The target is a GCN5-related N-acetyltransferase from Algoriphagus.

Target sequence: MFYDLLYRPRKSRFEIEVEDHVYAYIYFRKNEDRFELFFTFVPEEFRGKGIGEDLVLKTLDFIKKSGWQEIATCPFILAIKSKVARSHPRRSNRQFQSV

Starting nanobody, numbered sequentially rather than by an antibody scheme: QVQLQESGGGLVQPGGSLRLSCAASGLTSGIYVTSWYRQAPGKERELVATTDSINGETQYADSVKGRFTISRDNAKNTVSLQMNSLKPEDTAVYYCNLFEDYEDGTDHYWGQGTQVTVSS

Backbone model:
């Protein structure tokens, strides 16, 4: 978690600057009270380092804390949301494990 | 004033193939993301496949991976969706969406839709 999330409403994206003038980003479209997160890009030289997941998680947290809803249509974001859901398993005796 | 022209929809049997095309005119920047969405009756619109103009990234919904291929022809500003091994659940209106990133803003454009029907 080495990067600050930047919200760029005029560019319809959330971004992190991974190197001087080099960005990983999520494009959105906004309608009503909802962000649709439809496209994620991580520069090739920065892939495989957890940067994409960090960007996504920070973006989801930002939207939640700002009181907006999100809908992910981007497959990369959907995969991360699915992975996070599996990290908090439910058992037959159904206890929620919290940190 | 971006305009999108979709084509290639139709009626096809299960296991068949169709190729959709989305031709764009009026683009003013080289930075855009083109997506195919689909909407079946009574369902929400869902993202099927996406490609971008700068990096050539492609992304697919899990339900179509291995069956659908998105491709881009930069000379013609055309994005195509090759749909193989079609199933009845692929029946929907397919929409082309183009997101354009300008110097001072962004915008989105929708095609009118083309019907794909997969039926015996």
């Amino acid at each position: 978690m080495f990067y600050d999330l930047l919200y760029r409403p005029r560019k319809s994206r959330f971004e992190i600057e991974v190197e001087d003038h080099v960005y990983a980003y999520i494009y959105f479209r906004k309608n009503e009270d909802r962000f649709e997160l439809f496209f994620t890009f991580v520069p090739e030289e920065f892939r495989g380092k957890g940067i994409g997941e960090d960007l996504v998680l920070k973006t989801l947290d930002f939207i939640k804390k700002s009181g907006w809803q999100e809908i992910a249509t981007c497959p990369f974001i959907l995969a991360i949301k699915s992975k996070v859901a599996r990290s908090h398993p439910r058992r037959s005796n159904r206890q929620f494990q919290s940190v | 004033q971006v305009q999108l022209q979709e084509s290639g929809g139709g009626l096809v049997q299960p296991g068949g193939s169709l190729r959709l095309s989305c031709a764009a005119s009026g683009l003013t920047s080289g930075i855009y993301v083109t997506s195919w969405y689909r909407q079946a009756p009574g369902k929400e619109r869902e993202l099927v496949a996406t490609t971008d103009s700068i990096n050539g990234e492609t992304q697919y919904a899990d339900s179509v991976k291995g069956r659908f291929t998105i491709s881009r022809d930069n000379a013609k500003n055309t994005v195509s969706l090759q749909m193989n091994s079609l199933k009845p659940e692929d029946t929907a209106v397919y929409y082309c969406n183009l997101f354009e990133d300008y110097e001072d803003g962004t915008d989105h454009y929708w095609g009118q839709g083309t019907q794909v029907t997969v039926s015996s």

All structures and binding outcomes here are computer predictions, not measurements.

Q: The binder's Asn55, in CDR2, rests against the target's Phe41. Is the Asn55→Ile variant predicted to bind worse?

A: Yes, far worse. The model finds no reliable placement for the binder. Isoleucine could suit an aromatic neighbour, but its branching near the backbone may strain this loop.

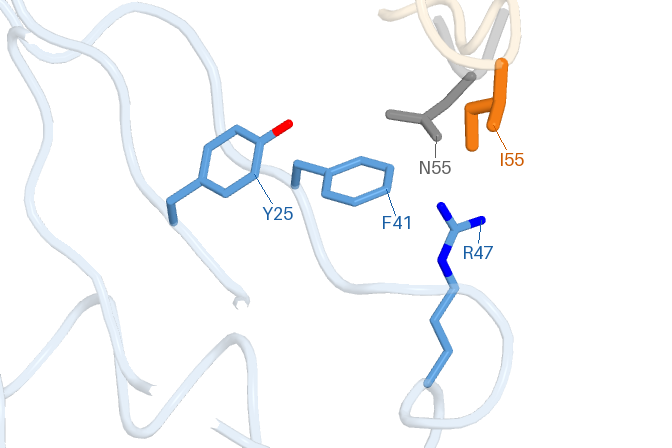
Asn55→Ile near the target's Tyr25, Phe41 and Arg47, with the old side chain gray, the new one orange and target residues blue. In every panel, a dashed line is a polar contact in that particular model; only those that persist from model to model count as bonds in the text.

Q: In CDR3, Asn97 hydrogen-bonds to the target's Arg29. Hypothetically, would Asn97→Trp make predicted binding worse or better?

A: Much worse, with no dependable bound structure. Tryptophan probably crowds the site, and it lacks the amide oxygen that can accept arginine's hydrogen bond.

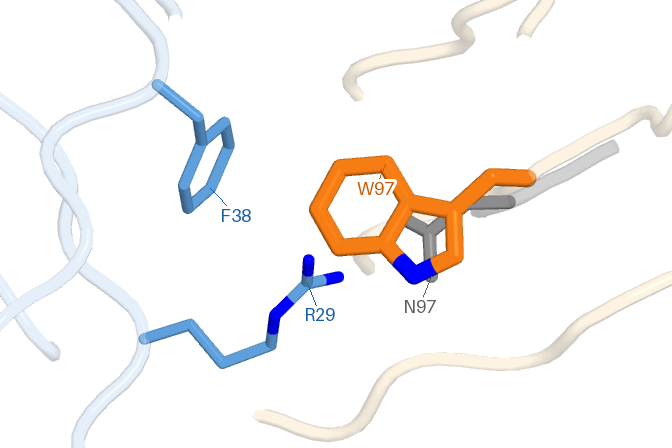
Asn97→Trp with the target's Arg29 and Phe38.

Q: Asn55 lies against the target's Phe41, and the backbone of CDR3's Tyr102 hydrogen-bonds to the target's Lys11. What does Asn55→Leu/Tyr102→Arg do to modelled binding?

A: It impairs it, although both contacts survive. Position 55 may prefer some polarity, or arginine may be unwelcome near the positive lysine; the paired edits cannot be separated.

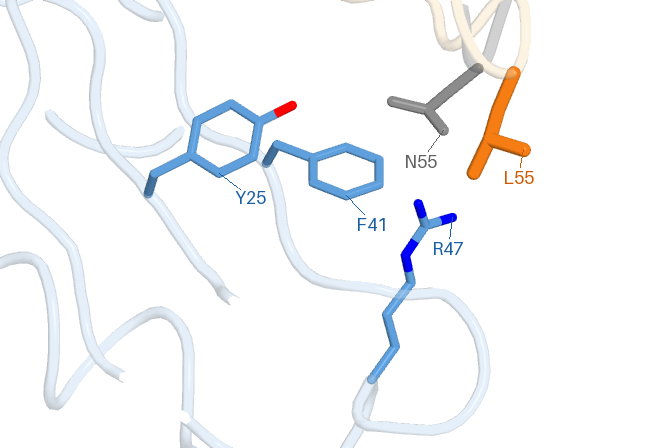
Asn55→Leu with the target's Tyr25, Phe41 and Arg47.

Q: Near Asn55 and its target partner Phe41, the binder's Glu57 touches the target's Phe39 and Phe41 and forms a salt bridge with its Arg47. Up, down or flat: predicted binding after Asn55→His/Glu57→Thr?

A: Up, and this becomes the best design so far. His55 keeps the Phe41 contact and adds a hydrogen bond to the target's Tyr25, while Thr57 retains only Phe39. A small polar ring and a shorter, uncharged neighbour may suit this aromatic patch well enough to offset the lost salt bridge.

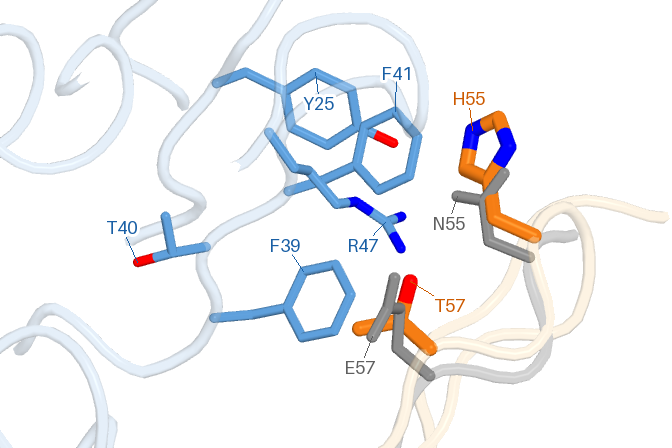
Asn55→His/Glu57→Thr with the target's Tyr25, Phe39, Phe41 and Arg47.

Q: In CDR3, Asp101 forms a salt bridge with the target's Lys11 and both touches and hydrogen-bonds to its Tyr27. The binder's Gly105 grazes the target's Arg10 and Lys11. Is Asp101→Tyr/Gly105→Tyr expected to keep, gain or lose binding?

A: It is likely to lose a great deal, and no trustworthy complex emerges. Removing the charge that pairs with Lys11 could be responsible, as could replacing a flexible glycine with a bulky ring.

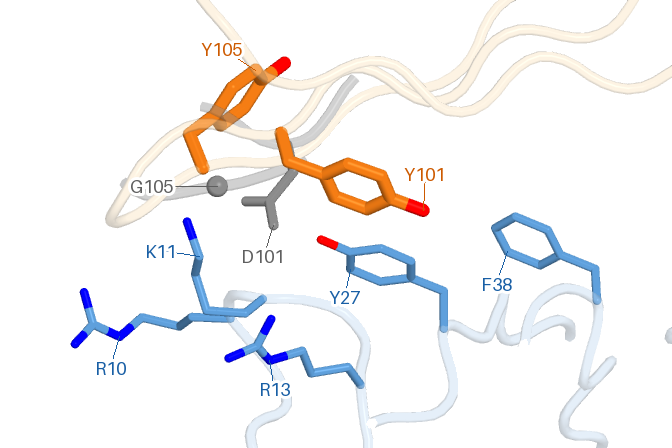
Asp101→Tyr/Gly105→Tyr laid onto the earlier design's pose, with the target's Arg10, Lys11 and Tyr27.

Q: Tyr102 holds the target's Lys11 through a backbone hydrogen bond. Is the Tyr102→Leu variant predicted to bind worse?

A: No, about equally, and the edit is not kept. The bond persists, as it needs no particular side chain. Elsewhere, the binder's Gln59 gains contact with the target's Phe39.

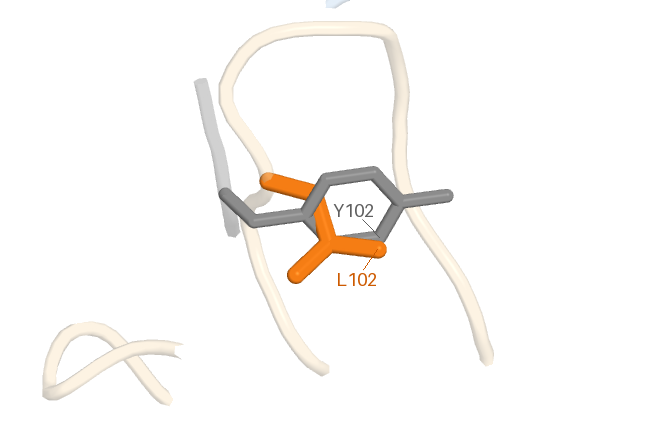
Tyr102→Leu, with no target residue close enough to be drawn.

Q: His55 hydrogen-bonds to the target's Tyr25 and leans on its Phe41. Would His55→Trp make computed binding worse or better?

A: Far worse, and the binder's placement becomes uncertain. The double ring is probably too large. Together with the isoleucine and leucine variants, this suggests that position 55 favors a compact polar side chain.

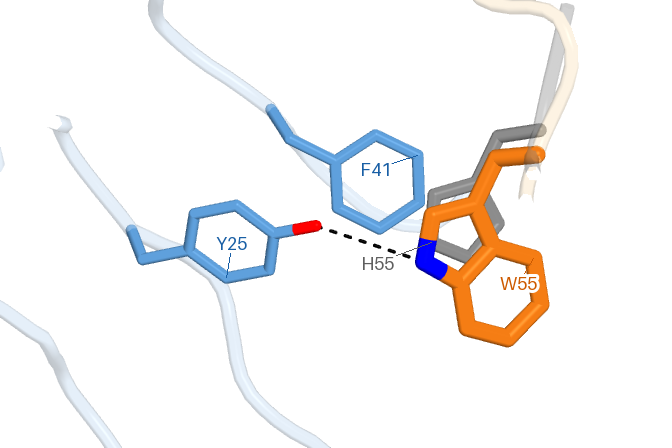
His55→Trp with the target's Tyr25 and Phe41.

Q: CDR3's Glu103 only brushes the target's Lys11. What does Glu103→Ala do to predicted binding?

A: It leaves it essentially unchanged and is not adopted. Alanine makes the same faint contact, so the negative charge seems to contribute little despite the nearby lysine.

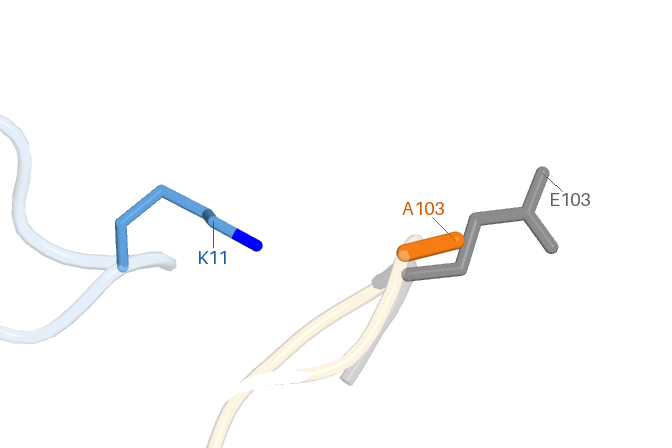
Glu103→Ala with the target's Lys11.

Q: With Glu103 still at the fringe of the target's Lys11, is modelled binding up, down or flat after Glu103→Asp?

A: Flat, so glutamate stays. The shorter acid also just grazes Lys11. Neither length nor charge appears to matter much here.

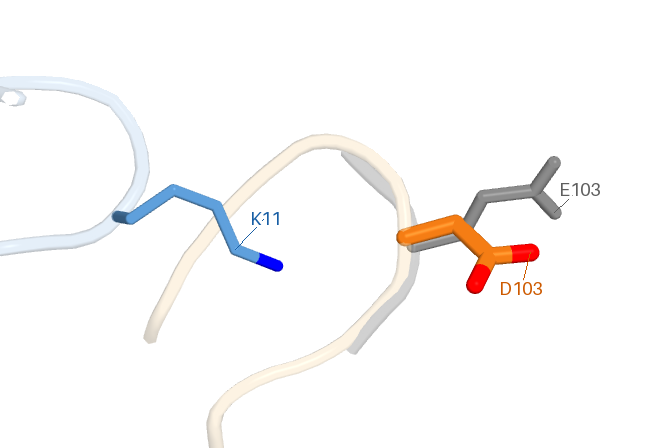
Glu103→Asp with the target's Lys11.

Q: Asn97 hydrogen-bonds to the target's Arg29. Is Asn97→Leu expected to keep, gain or lose binding?

A: It is likely to lose heavily. Leu97 makes only marginal contact with Arg29. Leucine is near asparagine in size but cannot form that bond, so missing polarity, rather than bulk alone, could explain both this and the tryptophan result.

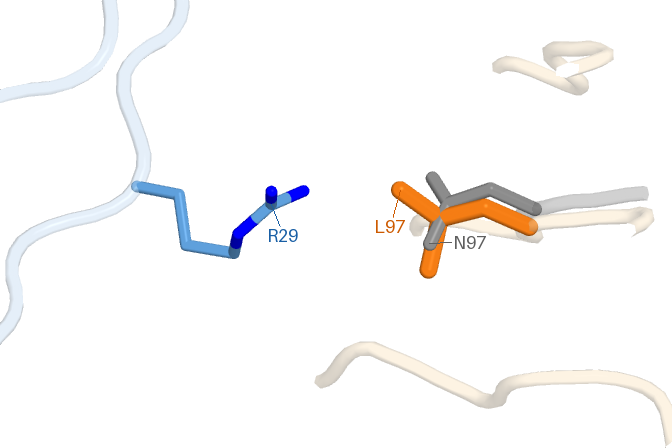
Asn97→Leu with the target's Arg29.

Q: Gly30, in CDR1, has no consistent contact with the target. Is the Gly30→Asp variant predicted to bind worse?

A: No, better, and it becomes the best design so far. Asp30 makes no lasting contact either, so the contacts do not explain the gain. An effect on loop shape or overall charge is possible.

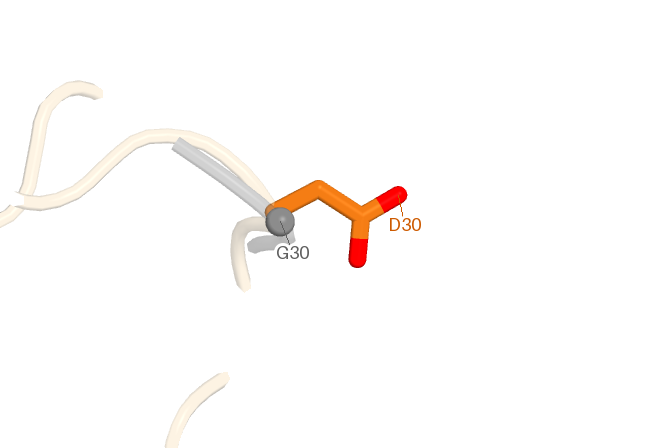
Gly30→Asp, with no target residue near enough to be shown.

Q: In CDR3, Phe99 sits against the target's Ser12, Tyr27 and Phe38. The binder's Thr106 touches the target's Lys11 and Ser12, hydrogen-bonding to the serine. Hypothetically, would Phe99→Tyr/Thr106→Ile make predicted binding worse or better?

A: Much worse, with no convincing bound arrangement. Tyrosine's hydroxyl may fit poorly in a snug aromatic site, while isoleucine adds bulk and removes a hydroxyl. Either edit could be the cause.

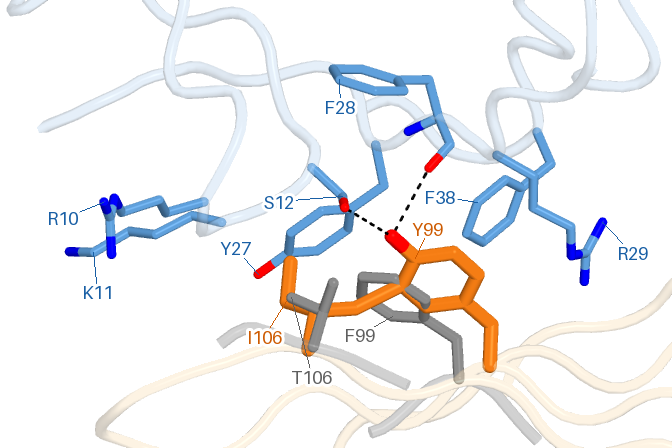
Phe99→Tyr/Thr106→Ile with the target's Lys11, Ser12, Tyr27 and Phe38.

Q: In the best design so far, CDR1's Ile31 skims the target's Tyr27, and CDR3's His108 skims the target's Arg29. What does Ile31→Asn/His108→Asp do to computed binding?

A: It enhances it, and both edits are carried forward. Asp108 forms a salt bridge with Arg29, while Asn31 remains peripheral. The binder's Tyr37 loses its packing against the target's Glu36. The new charge pair plausibly explains the gain, though neither edit is tested alone.

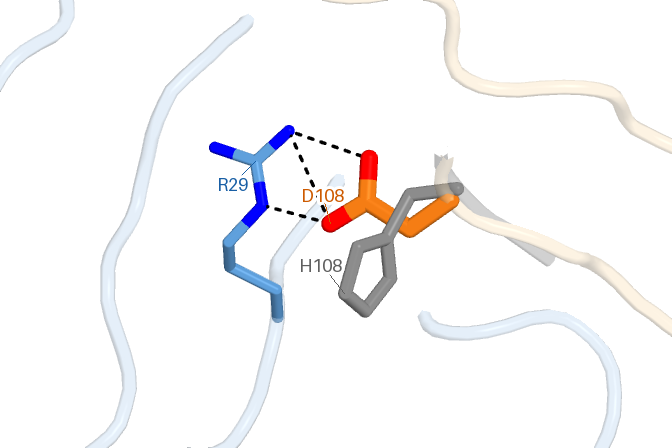
His108→Asp with the target's Arg29.

Q: Thr106 contacts the target's Lys11 and Ser12, with a hydrogen bond to the latter. Up, down or flat: predicted binding after Thr106→Val?

A: Flat, and threonine stays. The similarly shaped valine keeps both contacts without the hydrogen bond. Fit seems to matter more than the hydroxyl, so any harm from the earlier isoleucine probably comes from size.

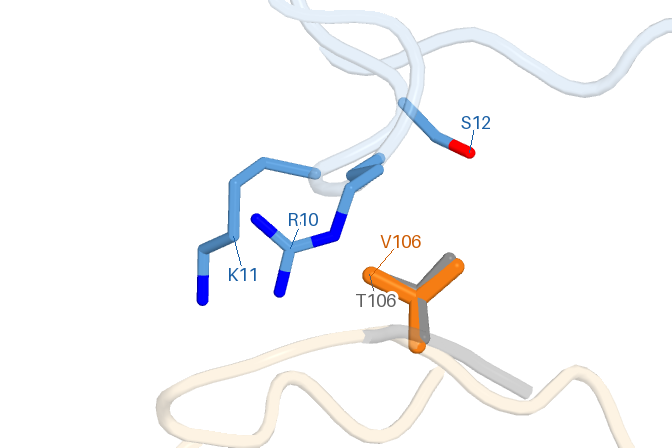
Thr106→Val with the target's Arg10, Lys11 and Ser12.

Q: Tyr102 still bonds to the target's Lys11 through its backbone. In the updated design, is Tyr102→Leu expected to keep, gain or lose binding?

A: It is likely to keep it, and again the edit is not adopted. The backbone bond remains, supporting the idea that the ring is dispensable.

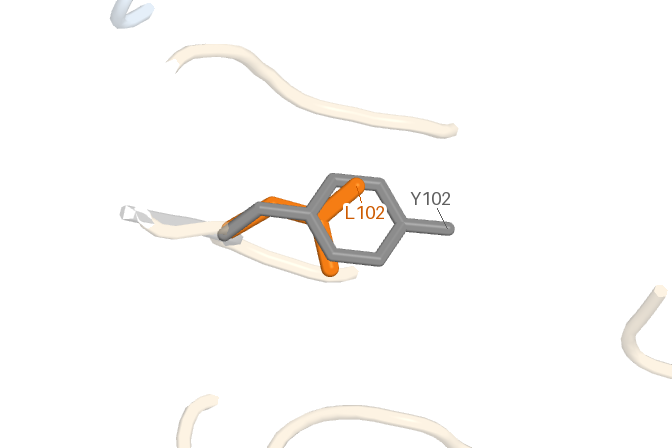
Tyr102→Leu in the updated design, with no target residue within drawing distance.

Q: Asn31 lightly touches the target's Tyr27, while the binder's Phe99 nestles against the target's Ser12, Tyr27 and Phe38. Is the Asn31→Trp/Phe99→Tyr variant predicted to bind worse?

A: Yes, far worse. Trp31 gains a hydrogen bond to Tyr27, but Tyr99 loses contact with that ring, retaining Ser12 and Phe38. Both variants containing Tyr99 fare badly, which casts suspicion on its hydroxyl, although each carries another edit.

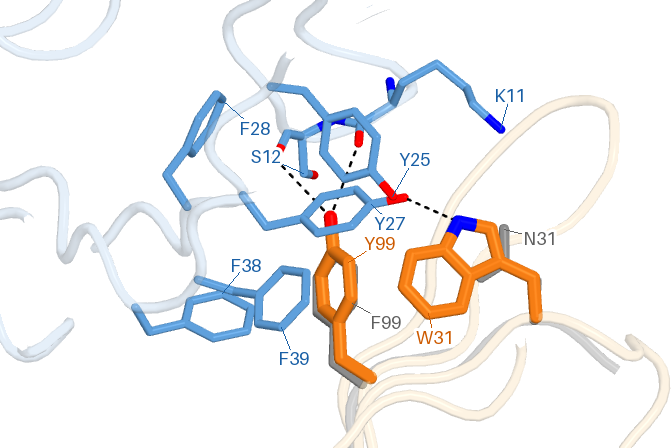
Asn31→Trp/Phe99→Tyr with the target's Ser12, Tyr27 and Phe38.

The best design overall carries Gly30→Asp/Ile31→Asn/Asn55→His/Glu57→Thr/His108→Asp. It is predicted to bind far better than the starting nanobody, and its interface is modelled with confidence.

Final sequence: QVQLQESGGGLVQPGGSLRLSCAASGLTSDNYVTSWYRQAPGKERELVATTDSIHGTTQYADSVKGRFTISRDNAKNTVSLQMNSLKPEDTAVYYCNLFEDYEDGTDDYWGQGTQVTVSS

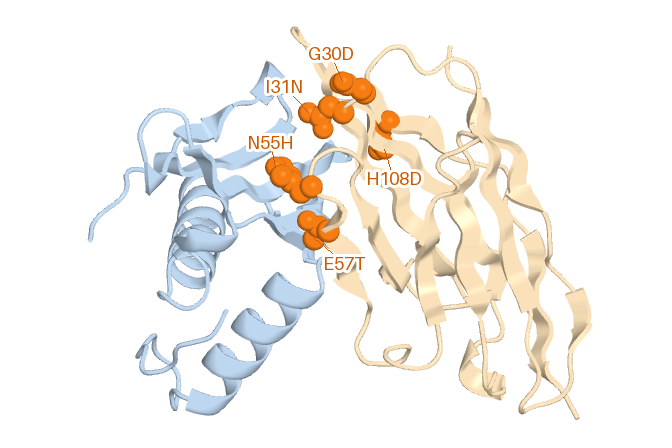
The final complex, with the target pale blue, the binder pale orange and side chains that differ from the start shown as orange spheres.

The predictions favor a binder that covers the aromatic face of the target's strands. The binder's Val33, Thr50, Asp52 and Thr57 gather around the target's Phe39, and framework Leu47 meets its Phe38 and Thr73. Phenylalanine appears suited to binder position 99, against the target's Tyr27 and Phe38. A compact polar residue suits position 55 beside the target's Phe41, although the histidine's hydrogen bond to the target's Tyr25 is not evident in the final model.

Around this face, the predictions favor polar partners for the target's charges. Its Arg29 takes a hydrogen bond from the binder's Asn97 side-chain pairing and a salt bridge with Asp108, its Lys11 pairs with Asp101, and its Glu36 engages framework Tyr37 and Arg45. Binder positions 102 and 104 hold the target's Lys11 and Arg10 through backbone bonds. Position 106 accepts threonine or valine, position 103 tolerates alanine or either acid, and aspartate is favored over glycine at 30 for unclear reasons.

The predictions argue against bulky or purely hydrophobic side chains at binder positions 55 and 97. Less certainly, because the edits come in pairs, they also discourage tyrosine at 99, 101 and 105.